# Fitting a helical minibinder to Slackia Cas2

This site on Cas2, a CRISPR-associated endonuclease from Slackia, posed a problem of mixed chemistry. Its strands presented greasy and aromatic side chains, while the adjoining loops interspersed nonpolar residues with acids and amides. A binder had to cover the former while leaving the latter with hydrogen-bonding partners or water.

Target sequence: MGGALRCYLVCYDIADEKRLRKVHRIIKGYGIPWQYSFFFCRISRMDILQMKADLREAINGRDDQILVLDMGESLDDAVDSVDVLGRPLNKPDVDLVII

Starting binder, 94 residues: SEERRRFDEIAEELRRLVKRGDPEDAEEMIRLFEELVEMVERRVKRKMEDKKDAKLLIEILKAILKIFEKAVERGDQHGMLALIVILVIIFRSL

The two are predicted to dock like this:
């Protein structure tokens, strides 16, 4: 259903500067200025599905990670899921804790 | 920094509890996550110049805490791990 607006928090960890610049271009194309490695937006379900598709094409599925938290129509606690693009959560993300 | 080191230590301990999945740890998991949220809130207040953006992010963080509490209640390991990662990304970005 693409009509109603929903609140989303999007967080990203992109391992490569070139891919990071591409992610920033995609976000900017949706009218969202980037400043941090996260942003909040209130957009339709159709828009977030398209944004996820664009982001999925830009990132490396092994090295990068994007988390999309659906926060509902307003910042209530009715959120039912987080969507993870790229590197899955349950794999070790750091084994080189050097120093 | 010492603040970052302390944040990372709490996050790592919380991850260990979540991955272990022992229901007896539910209260400790919530306590550790609440501590992480409080650390992020303090960093937001200190680092973000735009007061409206800071206030909004504080509201978002309070909602995230409630979502985590529900995830613990449901035994939703995936949700719990995702919310920890969200806090780490926000903290490191600020």
């Amino acid at each position: 259903m693409g009509g109603a607006l929903r609140c989303y928090l999007v967080c990203y960890d992109i391992a490569d500067e070139k891919r990071l610049r591409k992610v920033h271009r995609i976000i900017k194309g949706y009218g969202i200025p980037w400043q941090y490695s996260f942003f909040f937006c209130r957009i339709s379900r159709m828009d977030i599905l398209q944004m996820k598709a664009d982001l999925r094409e830009a990132i490396n599925g092994r090295d990068d990670q994007i988390l999309v938290l659906d926060m509902g129509e307003s910042l209530d606690d009715a959120v039912d899921s987080v969507d993870v693009l790229g590197r899955p959560l349950n794999k070790p993300d750091v084994d080189l804790v050097i120093i | 920094s010492e603040e970052r080191r302390r944040f990372d230590e709490i996050a790592e301990e919380l991850r260990r509890l979540v991955k272990r999945g022992d229901p007896e740890d539910a209260e400790e998991m919530i306590r550790l996550f609440e501590e992480l949220v409080e650390m992020v809130e303090r960093r937001v207040k200190r680092k973000m110049e735009d007061k409206k953006d800071a206030k909004l992010l504080i509201e978002i963080l309070k909602a995230i805490l409630k979502i985590f509490e529900k995830a613990v209640e449901r035994g939703d390991q995936h949700g719990m791990l995702a919310l920890i990662v969200i806090l780490v990304i926000i903290f490191r970005s600020l």

Structures and effects on binding were all computed, as judgments of a predicted interface, and none was measured. Initially, binder helix 3 lay against the target's F38, F40, L69, M71 and L75, while helix 4 ran from the target's L89 across L67 and C11 to S37. Each variant was built on the best design so far, the incumbent, and compared with it.

## A63K, K70H and L81E

With A63K, K70H and L81E, predicted affinity held about level, and the starting design remained the incumbent. Binder A63 had only grazed the target's M71 and L75, whereas lysine packed against both and hydrogen-bonded to their backbones and that of D77. Binder position 70 had no steady contact either way, and E81 kept leucine's contact with target L89. The added hydrogen bonds brought no net benefit in this combination.

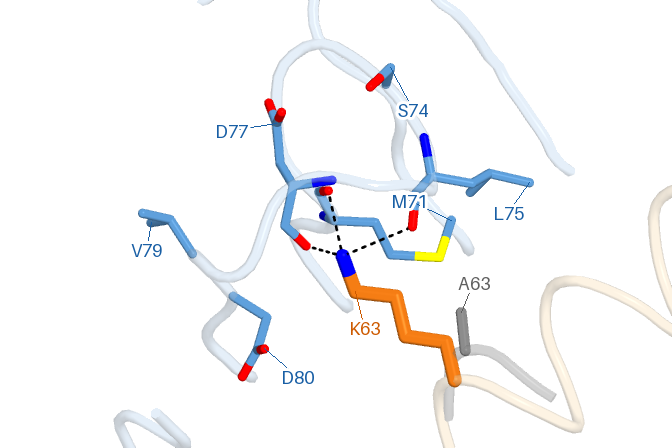
Binder A63K near target M71, L75 and D77, with the old side chain gray, the new one orange and target residues blue. In every panel, a dashed line is a polar contact in that particular model; some don't hold up in repeat predictions, and the text doesn't count them.

## M48A, L57F and E59L

The variant carrying M48A, L57F and E59L came out behind in the prediction. Shortening binder M48 removed its contact with target Y36. In helix 3, F57 met target F38 as leucine had, and L59 scarcely reached target L75, like glutamate before it. Binder I64 also lost target L69, so lost packing may have outweighed small gains elsewhere.

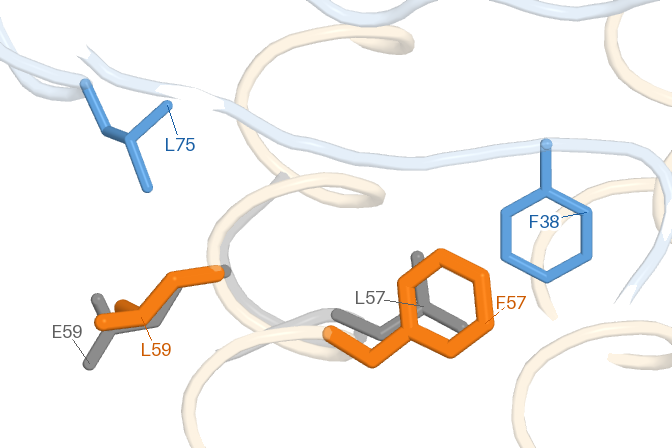
Binder L57F and E59L with target F38 and L75.

## I60L and G79N

Predicted affinity rose with I60L and G79N, and this variant became the incumbent. Binder L60 covered the same target residues as isoleucine: F40, M71 and L75. In helix 4, G79 had made no steady contact, but asparagine packed against target S81 and hydrogen-bonded to the backbone of V82. An amide plausibly suited that loop's polar groups, and leucine generally favors helices, but the two contributions were not separated.

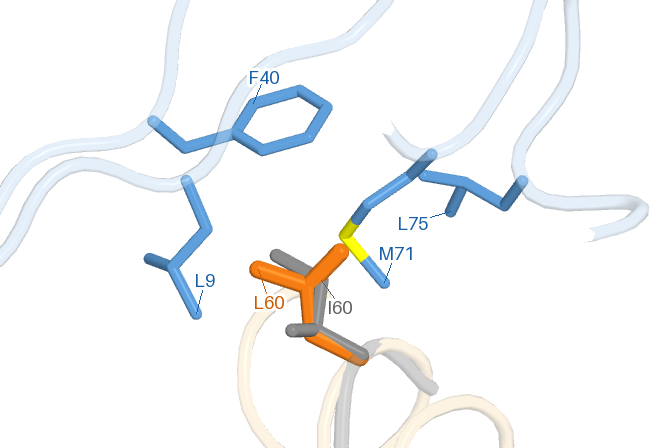
Binder I60L among target L9, F40, M71 and L75.

## A63I and I86M

Combining A63I with I86M left predicted affinity essentially unchanged, and neither was kept. Binder I63 turned a glancing approach to target M71 and L75 into packing. In helix 4, the flexible M86 retained target C11, L67 and L69 and added L9 and V82. The contacts did not explain why broader coverage brought no gain.

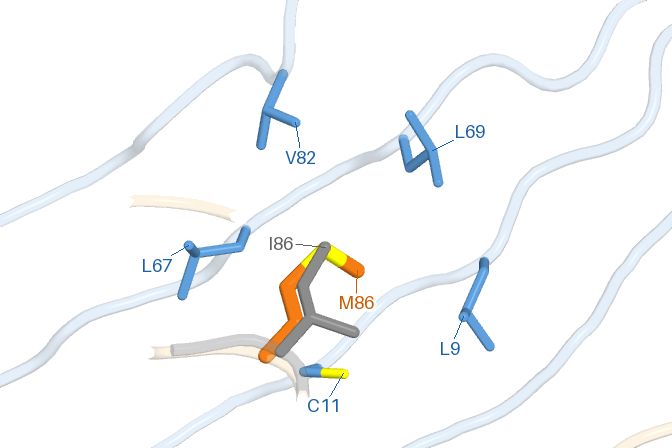
Binder I86M with target L9, C11, L67, L69 and V82.

## L56F and V85N

L56F with V85N lowered predicted affinity. In helix 3, binder F56 kept target F40 and additionally reached W34 and L75. In helix 4, N85 exchanged valine's packing on target L67 for a hydrogen bond to Q65. Uncovering a nonpolar strand residue was a possible cost, though the larger ring could also have contributed.

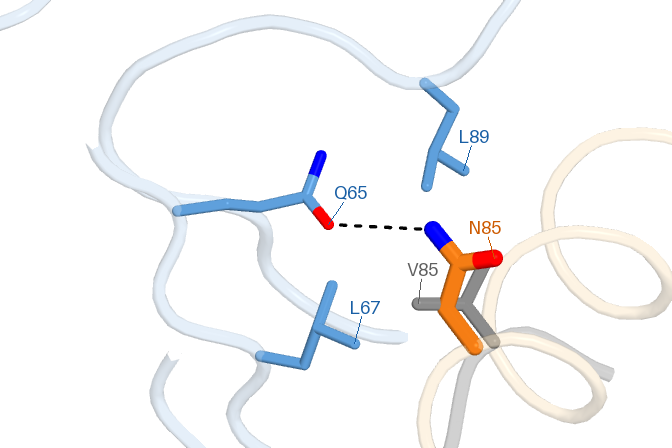
Binder V85N beside target Q65, L67 and L89.

## A63I, I67V and V85N

Together, A63I, I67V and V85N finished about even with the incumbent in the prediction and were set aside. Binder I63 packed against target M71 and L75, and shortening binder I67 moved its contact from target L69 to V79. Binder N85 again traded target L67 for Q65. That trade was therefore tolerable here, perhaps offset by the helix 3 changes.

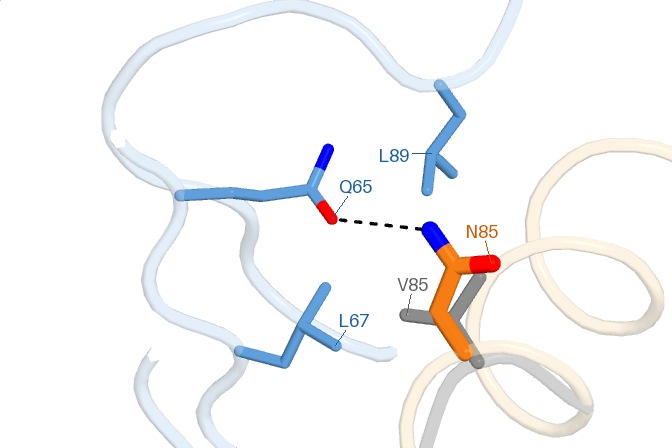
Binder V85N with target Q65, L67 and L89.

## N79G and V85Q

Predicted affinity fell with N79G and V85Q. The longer amide of binder Q85 hydrogen-bonded to target Q65 while keeping L67 and reaching L89. Reverting binder N79 to glycine, however, removed its packing on target S81 and its bond to the V82 backbone, and neighboring binder H78 lost its own bond to that backbone. The weakened hold on this loop was a plausible cause.

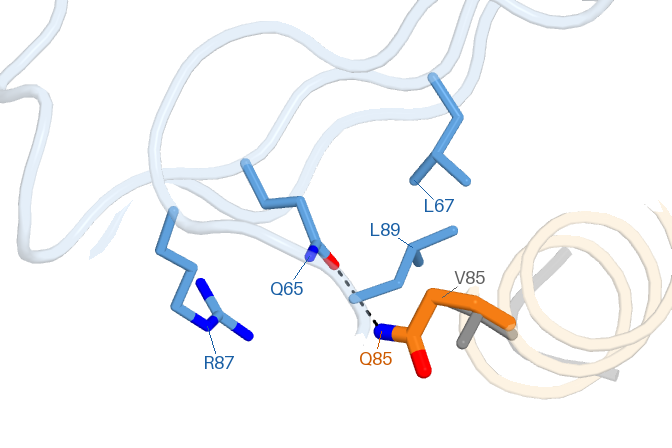
Binder V85Q near target Q65, L67, R87 and L89.

## K52G, L60I and H78R

K52G, L60I and H78R put the design behind in the prediction. Binder position 52 had no steady contact before or after, although glycine can destabilize a helix. Binder I60 touched the same target residues as leucine. At binder position 78, arginine preserved the hydrogen bond to the target's V82 backbone but lost histidine's packing on L89. Any of the three could have mattered.

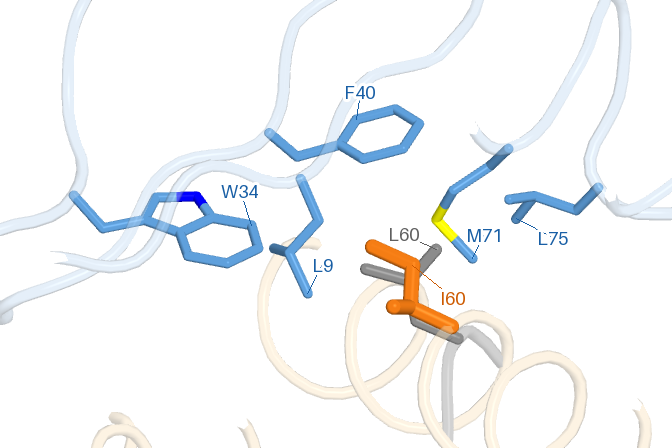
Binder L60I with target L9, W34, F40, M71 and L75.

## L56Q, L60F and I86Y

With L56Q, L60F and I86Y, predicted affinity fell sharply. No reliable binding pose emerged, so new contacts could not be assigned. Binder L56 and L60 had both covered target F40, and binder I86 had rested on target C11, L67 and L69. Adding an amide and two bulky rings to this close-packed nonpolar face may have prevented the helices from seating.

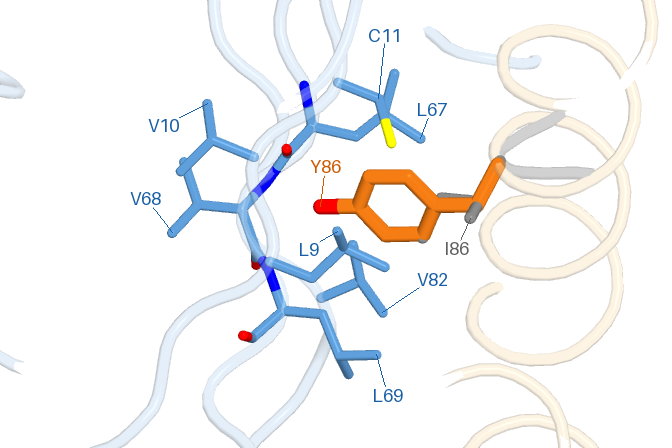
Binder I86Y, overlaid on the incumbent's pose, near target C11, L67 and L69.

## L56F and I86M

Pairing L56F with I86M made little difference to predicted affinity, and the incumbent stayed. This time binder F56 contacted only target F40, as leucine had. Binder M86 added target L9 to isoleucine's C11, L67 and L69. Methionine had now appeared in two level variants, suggesting room here for a flexible nonpolar chain.

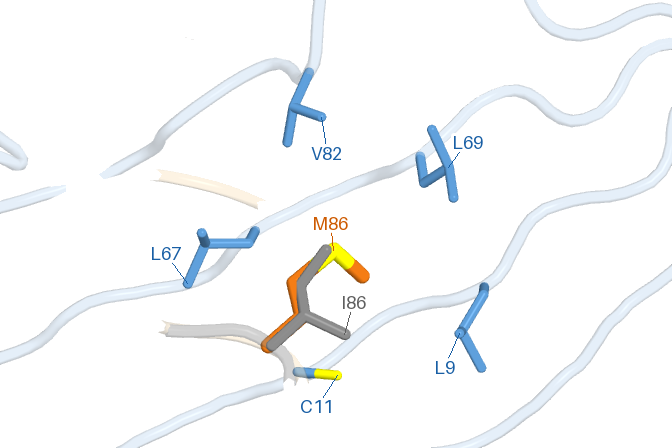
Binder I86M among target L9, C11, L67, L69 and V82.

## D8A, I64A and H78N

A fall in predicted affinity followed D8A, I64A and H78N. In helix 1, binder A8 picked up a contact with target I99, but A64 no longer reached target L69. Binder N78 lost histidine's bond to the target's V82 backbone and only brushed L89 and N90. One peripheral contact apparently could not replace losses on both main binding helices.

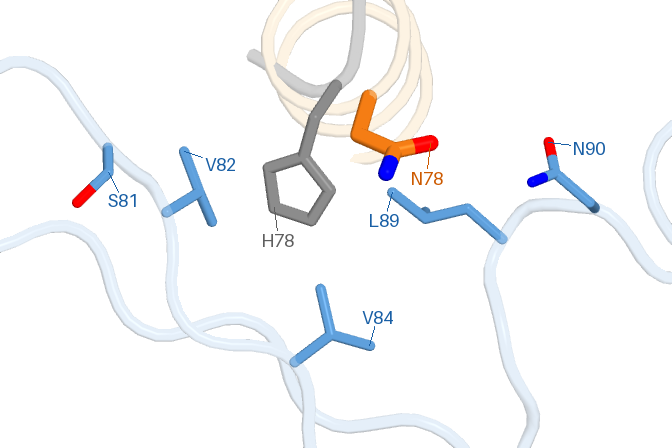
Binder H78N near target V82, L89 and N90.

## L60F and V85A

The L60F and V85A variant trailed the incumbent in the prediction. Binder F60 kept target F40, M71 and L75 and added L9, while A85 barely reached target L67, which valine had covered. Thinner packing at 85 or an awkward ring at 60 could have explained the decline.

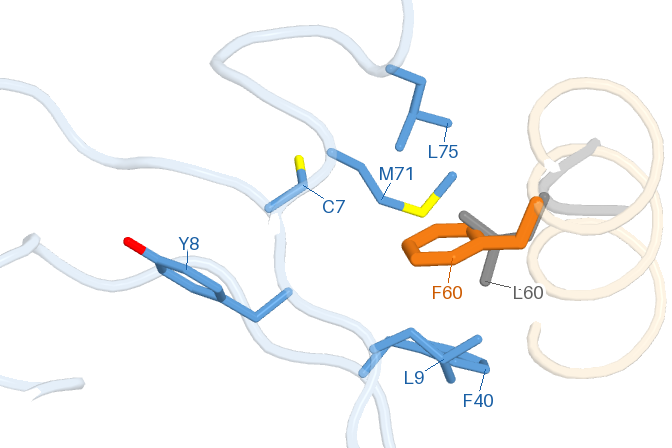
Binder L60F with target L9, F40, M71 and L75.

## K19E and N79H

Predicted affinity dropped with K19E and N79H. In helix 1, binder position 19 only skimmed target N90 with either charge. Binder H79 packed against target V82 but gave up asparagine's backbone hydrogen bond and its contact with S81. This again suggested a role for the amide, although the charge reversal could not be excluded.

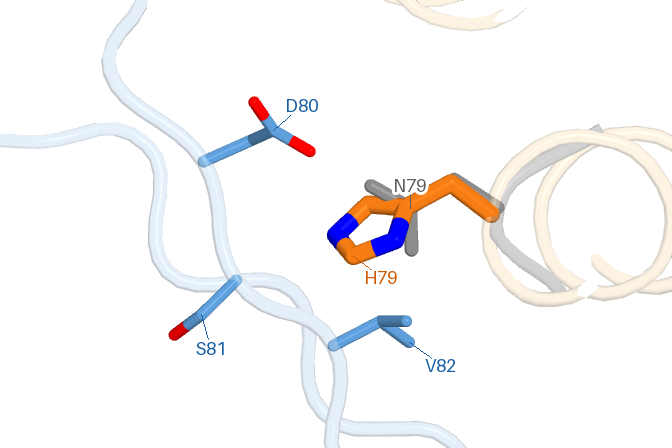
Binder N79H beside target D80, S81 and V82.

## R15N, I67V and I86K

R15N, I67V and I86K came out far behind in the prediction, with no trustworthy pose. Binder R15 had lacked steady contacts, and I67V had already appeared in a level variant. Suspicion therefore fell mainly on binder K86, which would bring a charge, costly to strip of water, against target C11, L67 and L69.

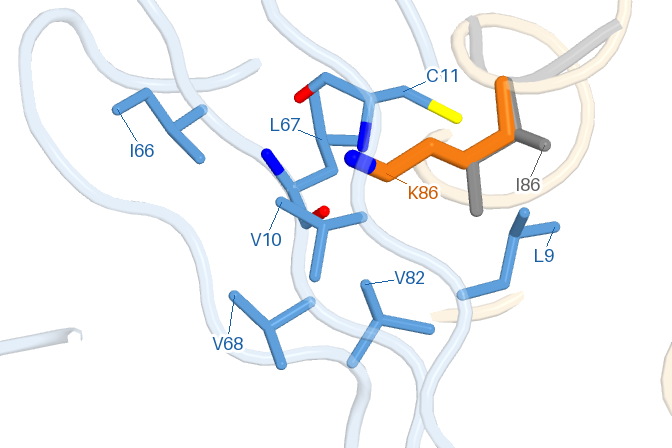
Binder I86K, overlaid on the incumbent's pose, near target L9, C11 and L67.

## A82E, R92K and S93K

Predicted affinity plunged with A82E, R92K and S93K, all in helix 4, and the binder could not be placed with confidence. Binder A82 had nestled against target V82 and L89, while R92 had no steady partner. Binder S93 had packed on target S37 and F38 and hydrogen-bonded to the S37 backbone. Long, charged replacements probably fitted poorly at one or both of these small positions.

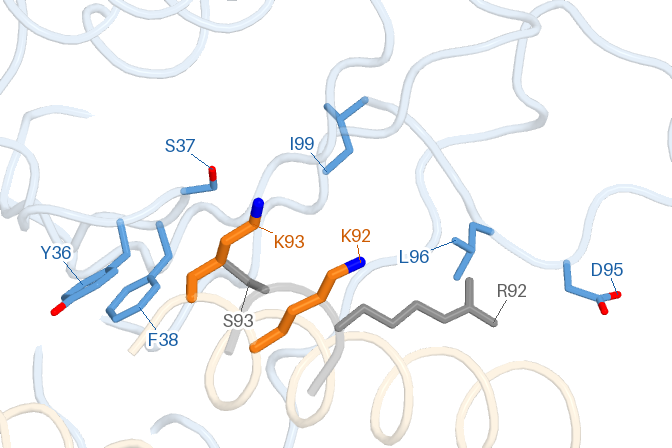
Binder S93K and R92K near target Y36, S37 and F38.

## L56F and H78R

L56F combined with H78R came out behind in the prediction. Binder F56 spread from target F40 onto W34 and L75. Binder R78 this time kept target L89 but lost the bond to the V82 backbone. Neither arginine-containing variant had reproduced both of histidine's contacts, which may have contributed to both declines.

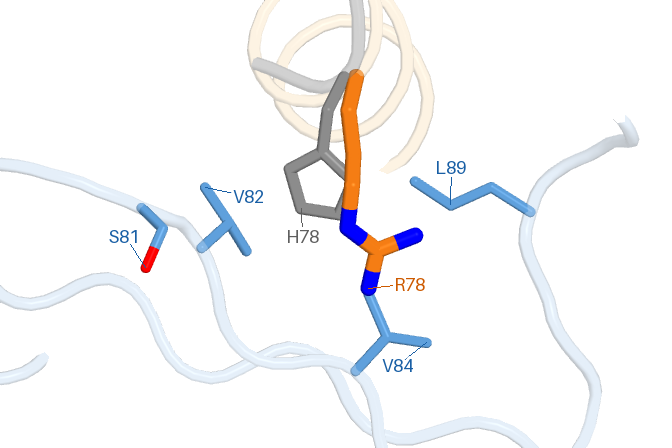
Binder H78R with target S81, V82, V84 and L89.

## K19R, E35R and A63I

With K19R, E35R and A63I, predicted affinity rose, making this variant the incumbent. Binder R19 hydrogen-bonded to target N90, which lysine had hardly touched. Position 35, in binder helix 2, remained without a steady contact. Binder I63 packed against target M71, L75 and D77, where alanine had offered little. Because A63I had also appeared in two level variants, the gain could not be assigned to it alone.

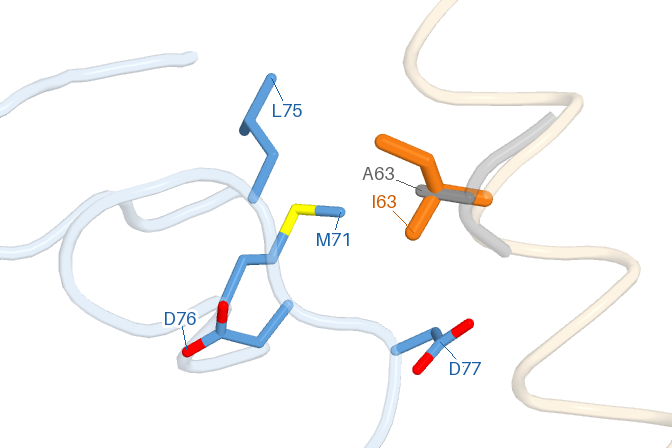
Binder A63I with target M71, L75, D76 and D77.

## The resulting design

The best design carried K19R, E35R, I60L, A63I and G79N. It came out far ahead of the start in the prediction, with a confidently modelled interface that included a salt bridge from binder K70 to target D77.

Final sequence: SEERRRFDEIAEELRRLVRRGDPEDAEEMIRLFERLVEMVERRVKRKMEDKKDAKLLIELLKIILKIFEKAVERGDQHNMLALIVILVIIFRSL

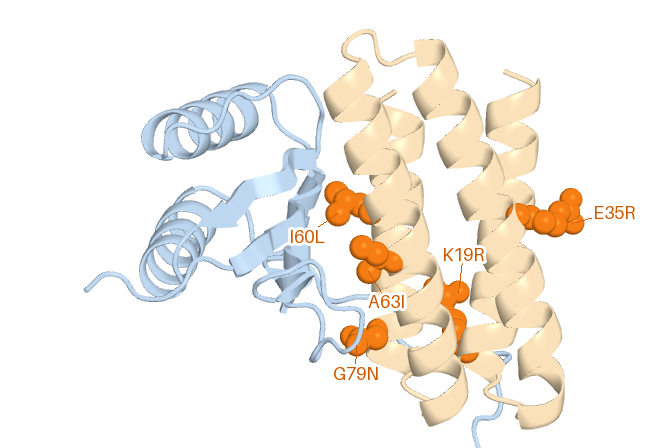
The final complex, with the target pale blue, the binder pale orange and side chains that differ from the start as orange spheres.

## What this target wants

The predictions favored a nonpolar center of moderate bulk, although every inference came from combined substitutions. Binder L56, L57, L60 and I63 covered target F38, F40, M71 and L75. Binder V85, I86, I89 and I90 covered the strand surface around target C11 and L67, and binder M48 and L94 met target Y36. Methionine appeared acceptable at binder position 86, and small residues seemed best left at 82 and 93.

At the rim, the predictions favored polar side chains with defined partners: binder H78 and N79 at the target's V82 backbone, S93 at the S37 backbone, and R19 at N90. They argued against charge at binder positions 82, 86 and 93, aromatic bulk at 60 and 86, trimming 48, 64 or 85 to alanine, and replacing H78 or N79. Extra contacts did not reliably raise predicted affinity, especially when existing packing or backbone hydrogen bonds were lost.